# Editing a nanobody against a bacterial toxin

The target is a bacterial toxin: MKPFAWRPEKNAQLLAERRLCFEAVVVAIEAGDLLDVLEHPNPQRYPGQRILVVRLHGYIHLVPMIETEEHLFLKTIIPSRKANRVYNPSTPPGPES

The starting nanobody, numbered sequentially along its chain, is: QVQLQESGGGLVQAGESLRLSCAASGGTDSIALMGWFRQAPGKEREFVASIVWFLGVTYAMDFVKGRFTISRDNSKNTLYLQMNSLKPEDTAVYYCAAARRLFGFGRPERYDYWGQGTQVTVSS

The predicted pose of the binder on its target:
């Protein structure tokens, strides 16, 4: 598996502005909270770009990603109301496993 | 369209190892997830382990952690299950499965494609 990578400046911005970080995305993926991998809706303009559907802190986020020769590069983290409706059914939370 | 063919099953003694293989062909670009399930006689089909095909991230049930390792060979479109320290309770038909979506990866009904299965029998 290629290692994950990201721009440190973007990570710092996400943390400061939204309390989000790419490390949390990696932890969520490893914990089984990666719910889907979507192709970019415009593959002609963004070849090789995919969107990870990840549950973070009880809410669904979209994480655009590009695969390079050496890395799985995470671009940003976007909370999504539409994806949350589809991927996060309304069930009271149980113990974390 | 997608076809899965398991191999590598057989009869072994308790404590021995087996390596299962699953060759995938036809339309494999649509596969997001591959995994192994098993079914013992009179029991429901049980999730064993899976791998997110694009990322290579793996998930496995606690009862097999430390004994079974799921892996893939990118060059051969092949999924593997290395099974060590086998016990008689591991006796089952092992199925390779593939899904176009990750959601519900431990549920057999979420998988779109299935192999025919390979028998693993562990004698004491």
């Amino acid at each position: 598996m290629k290692p994950f990578a990201w721009r440190p400046e973007k990570n710092a911005q996400l943390l400061a502005e939204r309390r989000l970080c790419f490390e949390a995305v990696v932890v969520a993926i490893e914990a089984g909270d990666l719910l889907d991998v979507l192709e970019h809706p415009n593959p002609q303009r963004y070849p090789g770009q995919r969107i990870l559907v990840v549950r973070l802190h009880g809410y669904i986020h979209l994480v655009p990603m590009i695969e390079t020769e050496e890395h799985l590069f995470l671009k940003t983290i976007i909370p999504s109301r539409k994806a949350n409706r589809v991927y996060n059914p309304s069930t009271p939370p149980g113990p974390e496993s | 369209q997608v076809q899965l063919q398991e191999s590598g099953g057989g009869l072994v003694q308790a404590g021995e190892s087996l390596r299962l293989s699953c060759a995938a062909s036809g339309g494999t670009d649509s596969i997001a997830l591959m995994g192994w399930f098993r079914q013992a006689p009179g029991k429901e089909r049980e999730f064993v382990a899976s791998i997110v095909w694009f990322l290579g991230v793996t998930y496995a049930m606690d009862f097999v952690k430390g004994r079974f390792t799921i892996s893939r060979d990118n060059s051969k479109n092949t999924l593997y299950l290395q099974m060590n320290s086998l016990k008689p309770e591991d006796t089952a038909v092992y199925y390779c499965a593939a899904a176009r979506r990750l959601f519900g990866f431990g549920r057999p009904e979420r998988y779109d494609y299935w192999g025919q299965g390979t028998q693993v029998t562990v004698s004491s």

All structures and binding changes described here are computed predictions, not experimental observations.

## CDR3 and the target's Leu35 strand

Trial 1 changes binder aspartate 29 to serine and leucine 102 to isoleucine, and is predicted to strengthen binding. Ile102 keeps leucine's contacts with target Leu34, Leu35 and Asp36 and adds Val37, perhaps improving the hydrophobic fit. Position 29 forms no lasting contact in either form. This design becomes the reference, the running best on which edits are made.

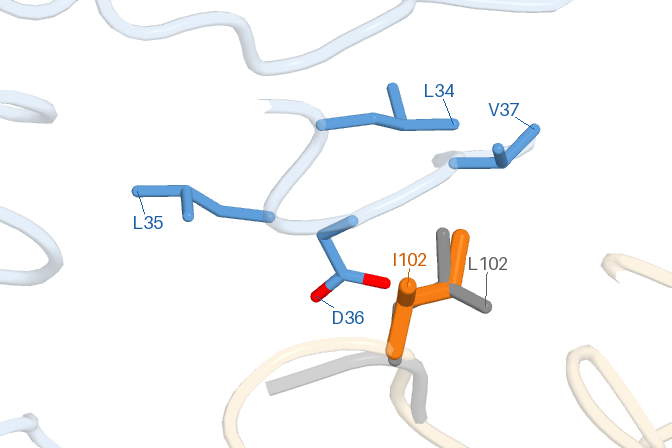
Leucine 102 (gray) to isoleucine (orange), with target Leu34 through Val37 (blue). Throughout, dashed lines are the polar contacts of just the one model drawn; the discussion ignores those that don't recur across predictions.

Trial 2 changes serine 30 to arginine, isoleucine 102 to valine and phenylalanine 103 to methionine. Predicted affinity is much higher, and all three edits carry forward. Val102 gives up target Val37 but joins Met103 in backbone hydrogen bonding to Leu35, while binder Arg101 settles against target Tyr87. Smaller side chains may seat the loop better along the strand. Arg30 has no consistent partner.

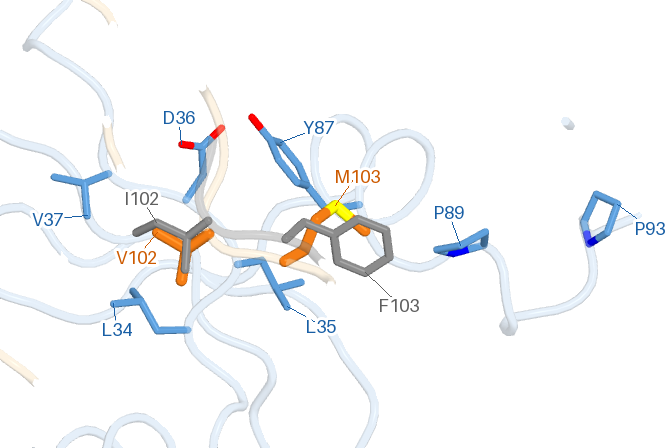
Isoleucine 102 to valine and phenylalanine 103 to methionine, with target Leu35, Asp36 and Tyr87.

Trial 3 changes valine 57 to threonine, valine 102 to isoleucine, methionine 103 to phenylalanine and phenylalanine 105 to leucine. It comes out far behind in the prediction. The binder shifts, the backbone bonds to target Leu35 give way to bonds with Asp36, and binder Leu55 leaves target Val37, Leu52 and Met65. Losing that hydrophobic packing plausibly contributes.

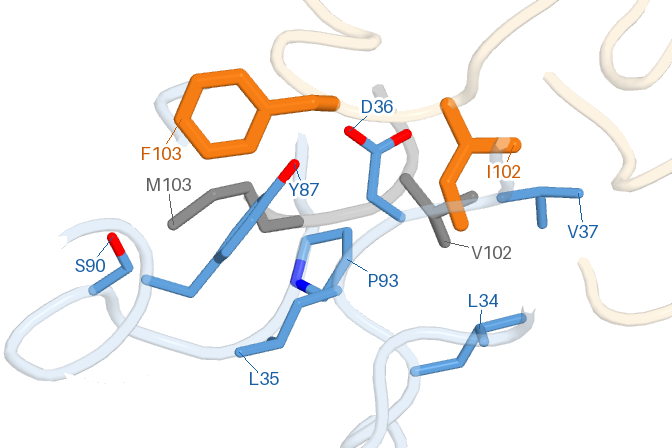
Valine 102 to isoleucine and methionine 103 to phenylalanine, with target Leu35, Asp36 and Tyr87.

## The target's C-terminal tail and the CDR2 contacts

Trial 4, phenylalanine 105 to tyrosine with aspartate 112 to asparagine, leaves predicted affinity about the same, so the reference stands. The ring at 105 trades target Gly32 for Gly94 and Pro95 in the tail, apparently an even exchange. Position 112 stays outside the interface.

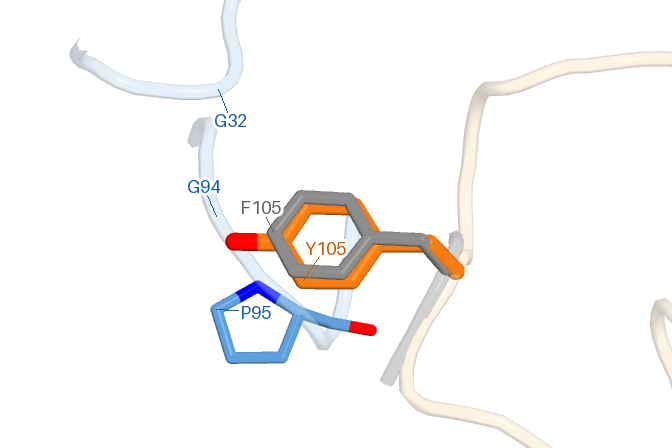
Phenylalanine 105 to tyrosine, with target Gly32, Gly94 and Pro95.

Trial 5 combines valine 57 to threonine, phenylalanine 105 to tyrosine and arginine 107 to leucine, and is expected to reduce affinity. Tyr105 and Leu107 reach the tail, but the more polar Thr57 loses target Met1 and only grazes Ile29. As in trial 3, which shares Thr57, the binder shifts and its Leu55 loses hydrophobic partners.

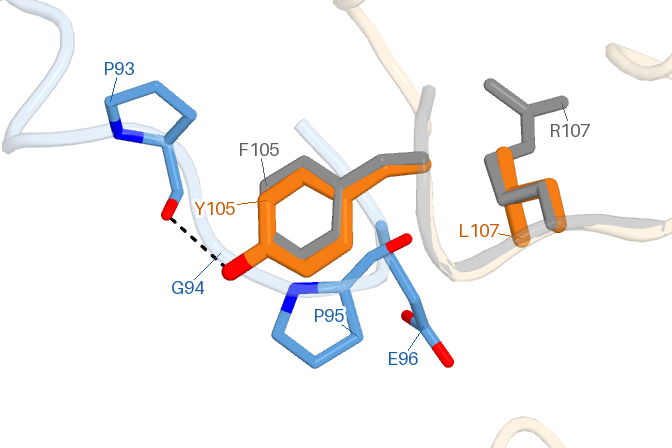
Phenylalanine 105 to tyrosine and arginine 107 to leucine near target Pro93 through Glu96, with the old binder overlaid on the new pose.

Trial 6 changes phenylalanine 54 to arginine, tyrosine 59 to arginine and phenylalanine 105 to tyrosine. The variant is expected to be a much weaker binder. Arg54 places a positive charge beside target Arg50, where repulsion is likely. Arg59 hydrogen bonds to the backbone of target Glu30 instead of Ile29 and loses the ring's contact with Gly32.

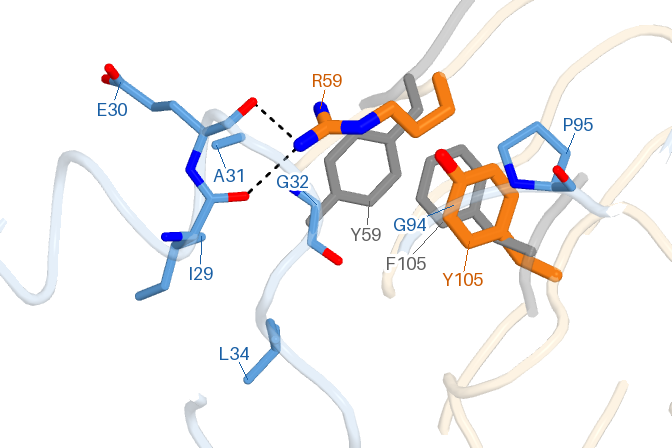
Tyrosine 59 to arginine and phenylalanine 105 to tyrosine, with target Ile29, Glu30 and Pro95.

Trial 7 changes phenylalanine 54 to glutamate, arginine 100 to histidine, valine 102 to tyrosine and phenylalanine 105 to tyrosine. Predicted affinity is far lower. Glu54 gains a salt bridge to target Arg50, but binder Arg101 loses its own to Asp36, and position 102 loses its backbone bond to Leu35. The bulky Tyr102 may unseat the loop.

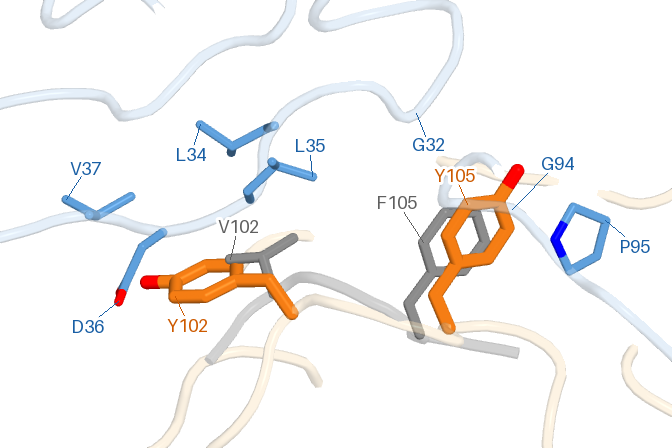
Valine 102 to tyrosine and phenylalanine 105 to tyrosine, with target Leu35, Asp36 and Pro95.

Trial 8 changes phenylalanine 54 to valine, tyrosine 59 to phenylalanine and arginine 101 to lysine, and is predicted to weaken binding greatly. No reliable complex emerges, so new contacts cannot explain the result. The edits remove the ring beside target Arg50, the hydroxyl bonded to Ile29 and the guanidinium paired with Asp36.

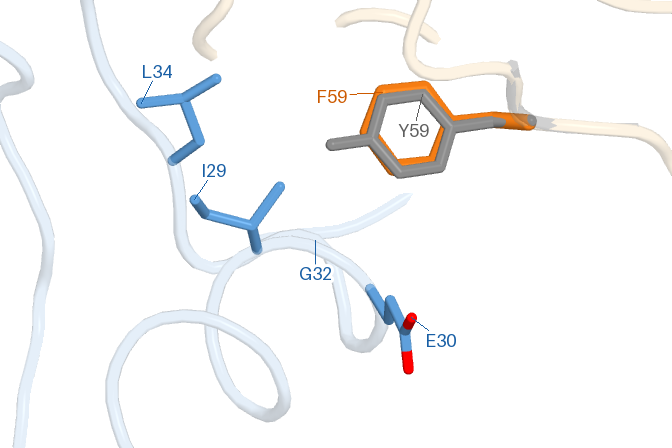
Tyrosine 59 to phenylalanine, with target Ile29, Glu30 and Gly32.

Trial 9 changes tryptophan 53 to glutamate, alanine 99 to glycine, phenylalanine 105 to tyrosine and arginine 107 to leucine. It comes out ahead in the prediction and becomes the reference. In a shifted pose, Tyr105 lies along the tail with a backbone hydrogen bond to target Pro95, and Leu107 meets Glu96. Binder Arg30 forms a salt bridge with target Glu39, and the Ser29 backbone bonds to target Arg50. Trial 5 shares the edits at 105 and 107, so the difference presumably lies in keeping Val57 or in indirect effects of Glu53 and Gly99, neither of which holds a target contact.

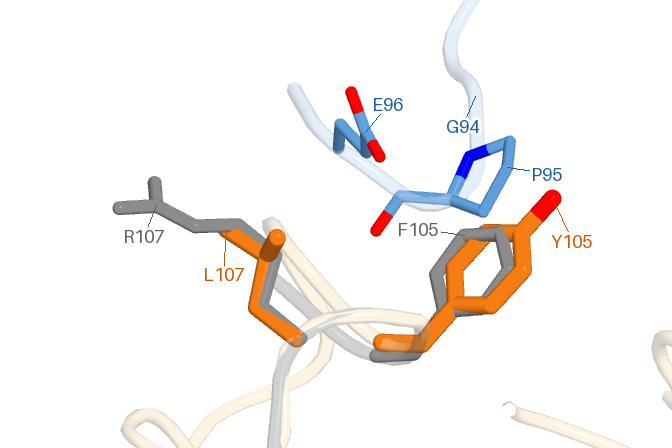
Phenylalanine 105 to tyrosine and arginine 107 to leucine near target Gly94 through Glu96, with the old binder overlaid on the new pose.

## CDR1 and CDR3 along the strand and tail

Trial 10 changes alanine 32 to valine, valine 102 to isoleucine, methionine 103 to phenylalanine and tyrosine 105 to leucine, and is expected to reduce affinity sharply. Val32 still meets target Val37, but Leu105 lets go of the tail. Phe103 keeps target Tyr87 while losing Asp36 and Ser97, suggesting a looser hold on both strand and tail.

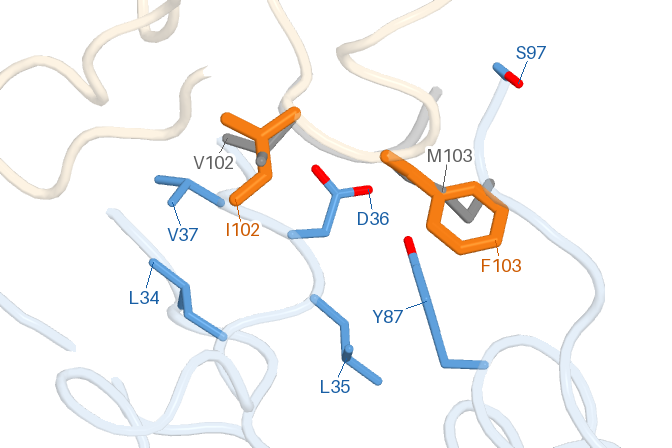
Valine 102 to isoleucine and methionine 103 to phenylalanine, with target Asp36, Tyr87 and Ser97.

Trial 11, arginine 30 to isoleucine with glycine 104 to proline, falls far behind in the prediction. The salt bridge to target Glu39 disappears, as do the CDR1 backbone bonds to Arg50. Pro104 loses glycine's light contact with the tail, possibly because its ring restricts the loop.

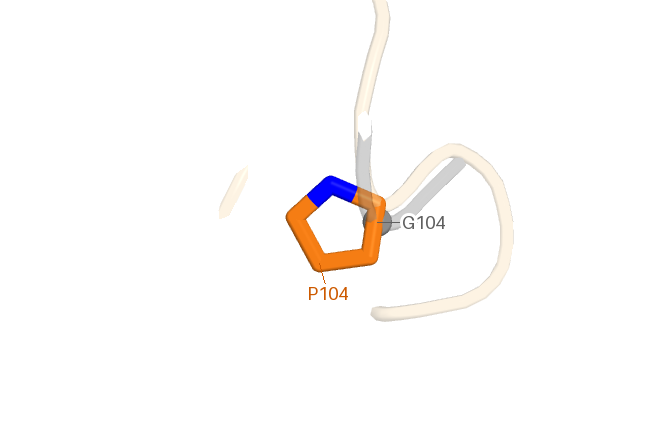
Glycine 104 to proline, with the old binder overlaid on the new pose and no target residue near enough to draw.

Trial 12 changes serine 29 to arginine, alanine 32 to valine, valine 52 to phenylalanine and valine 102 to threonine. Predicted affinity is much lower. The binder's placement is too uncertain to assign contacts, though larger side chains could crowd target Arg50, Val37 and Leu34.

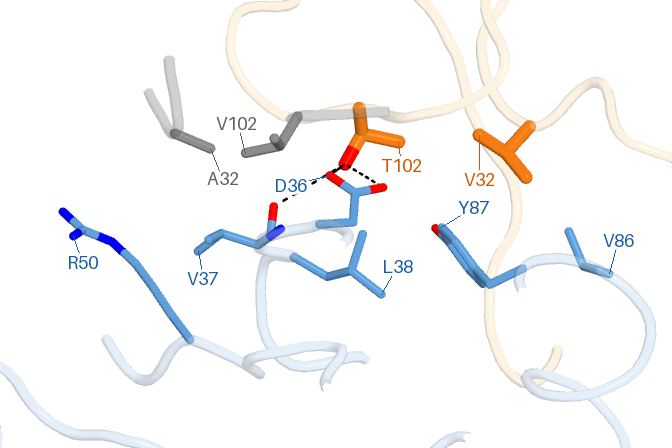
Valine 102 to threonine and alanine 32 to valine, with target Asp36, Val37 and Arg50.

Trial 13, leucine 55 to methionine with leucine 107 to phenylalanine, is predicted to weaken binding substantially. Met55 keeps target Phe4, Leu34 and Leu52 but swaps Met65 for Ile29. Phe107 contacts target Pro95 instead of Glu96, and binder Tyr105 and Gly106 lose their backbone bonds to that proline. New packing apparently cannot replace them.

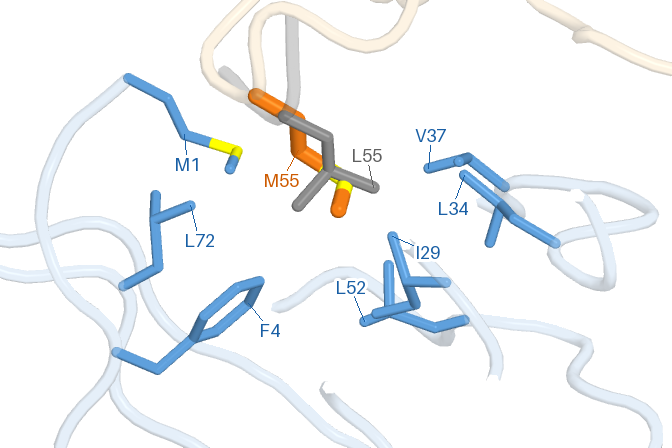
Leucine 55 to methionine, with target Phe4, Ile29, Leu34 and Leu52.

Trial 14 changes valine 102 to isoleucine, methionine 103 to phenylalanine and glycine 106 to tyrosine. A far weaker binder is expected. Tyr106 rests against the tail but lacks glycine's backbone bond to target Pro95. Position 103 again loses its bond to Asp36, and binder Val52 and Leu55 part from target Leu34.

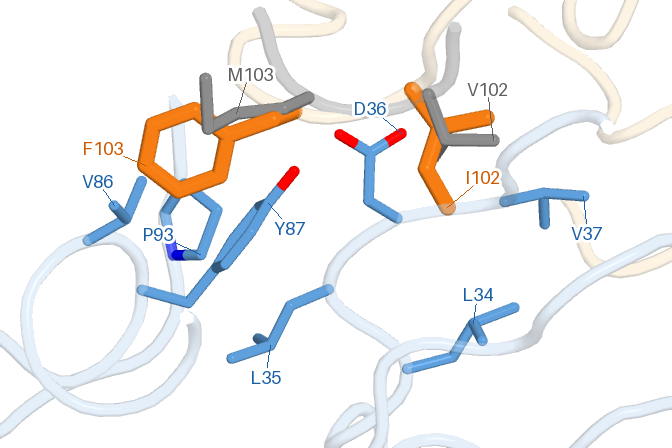
Methionine 103 to phenylalanine and valine 102 to isoleucine, with target Leu34, Asp36 and Tyr87.

## CDR2 and the target's hydrophobic patch

Trial 15 changes valine 52 to tryptophan, phenylalanine 54 to tyrosine, valine 57 to methionine and leucine 107 to histidine. Predicted affinity is far lower. With no dependable structure, the cause is unresolved, but tryptophan may be too large for valine's place against target Leu34.

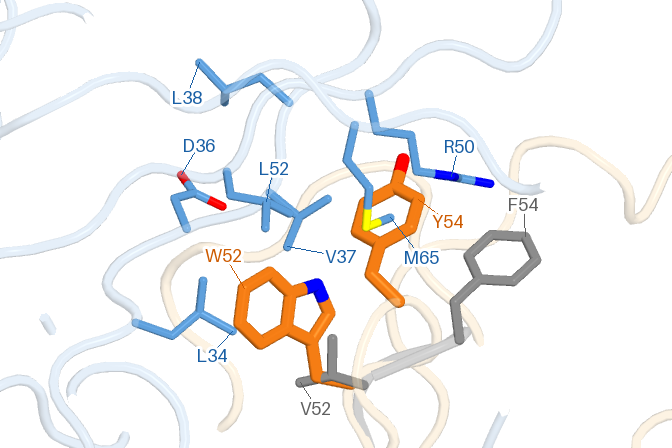
Phenylalanine 54 to tyrosine and valine 52 to tryptophan near target Leu34, Arg50 and Met65, with the variant overlaid on the reference pose.

Trial 16 changes isoleucine 31 to glutamate, leucine 55 to tyrosine, glycine 104 to asparagine and tyrosine 105 to leucine, and is expected to reduce affinity greatly. The pose is again uncertain. Tyr55 might overfill the patch around target Phe4, Leu52 and Met65, and Leu105 lacks the ring that lies against the tail.

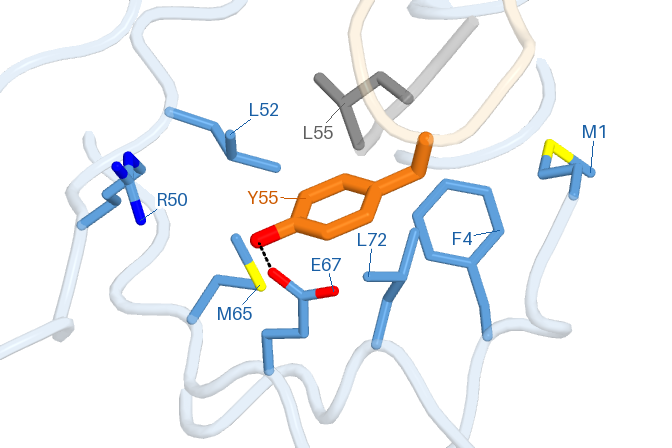
Leucine 55 to tyrosine, with target Phe4, Leu52 and Met65.

Trial 17, glycine 56 to tyrosine with valine 102 to alanine, comes out about level in the prediction and is not kept. Tyr56 loses a faint contact with target Met1. Ala102 gives up packing against target Asp36 and Val37 but retains its backbone bond to Asp36. That bond may matter more than the side chain, although a different pose clouds the comparison.

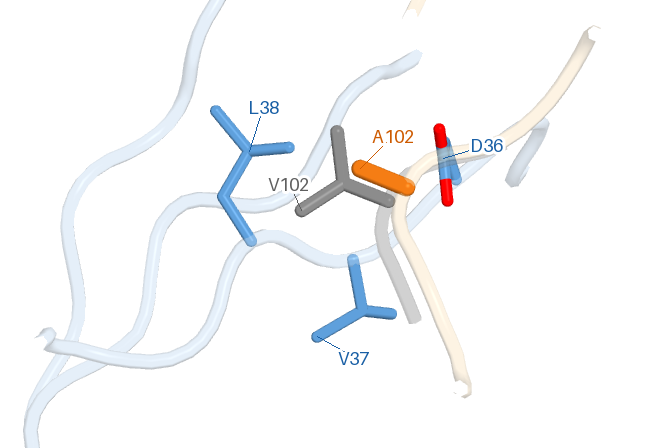
Valine 102 to alanine near target Asp36 through Leu38, with the old binder overlaid on the new pose.

Trial 18, serine 29 to phenylalanine with phenylalanine 54 to tryptophan, is predicted to weaken binding. Trp54 keeps target Arg50 and Glu67 and trades Leu72 for Met65. As the binder shifts, its positions 29 and 31 lose their backbone bonds to Arg50, which may outweigh the contacts regained by Val57 and Tyr59.

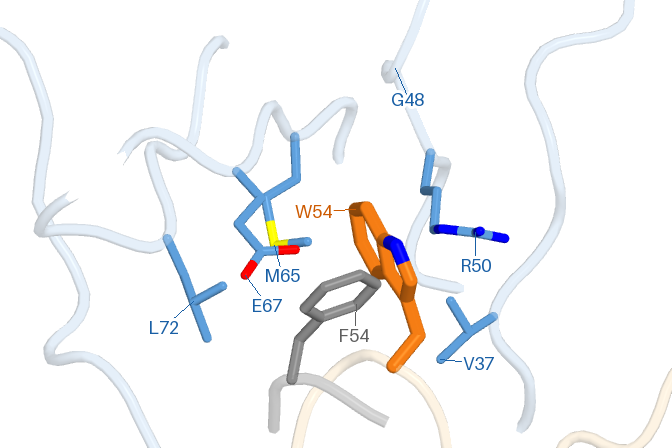
Phenylalanine 54 to tryptophan, with target Arg50, Met65, Glu67 and Leu72.

## The whole interface

The best design comes from trial 9 and also carries the surviving edits of trials 1 and 2. It differs from the start at Ser29, Arg30, Glu53, Gly99, Val102, Met103, Tyr105 and Leu107, and its predicted affinity is much higher.

Its sequence is: QVQLQESGGGLVQAGESLRLSCAASGGTSRIALMGWFRQAPGKEREFVASIVEFLGVTYAMDFVKGRFTISRDNSKNTLYLQMNSLKPEDTAVYYCAAGRRVMGYGLPERYDYWGQGTQVTVSS

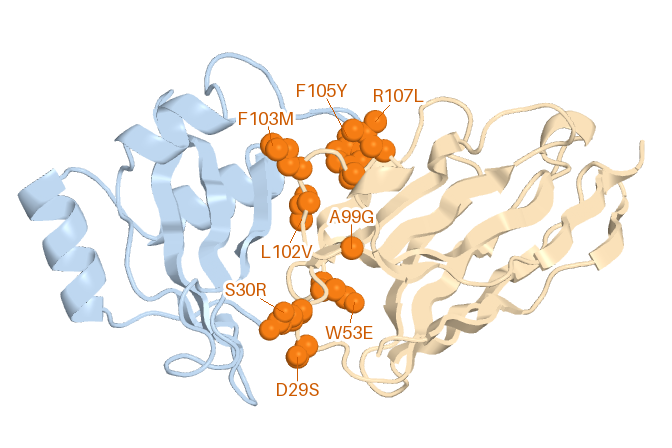
The final complex, with the target pale blue, the binder pale orange and side chains that differ from the start as orange spheres.

The predictions favor a CDR3 that hydrogen bonds to both the target's strand and its tail. On the strand, this means binder Arg101 paired with target Asp36, a small residue at 102 and flexible methionine at 103. On the tail, binder Tyr105 and Gly106 bond through their backbones to target Pro95, with Leu107 beside Glu96.

In CDR2 they favor compact Val52 against target Leu34, Phe54 against Arg50 and Leu55 in the hydrophobic patch. CDR1 supplies a positive charge at 30 for target Glu39 and backbone bonds from 29 and 31 to target Arg50.

Designs fare worse in the predictions with aromatic bulk at 52, 102 or 106, a charge at 54, threonine at 57, leucine at 105, or a return to Ile102 with Phe103. Every trial combines edits, so these preferences for individual positions remain inferences.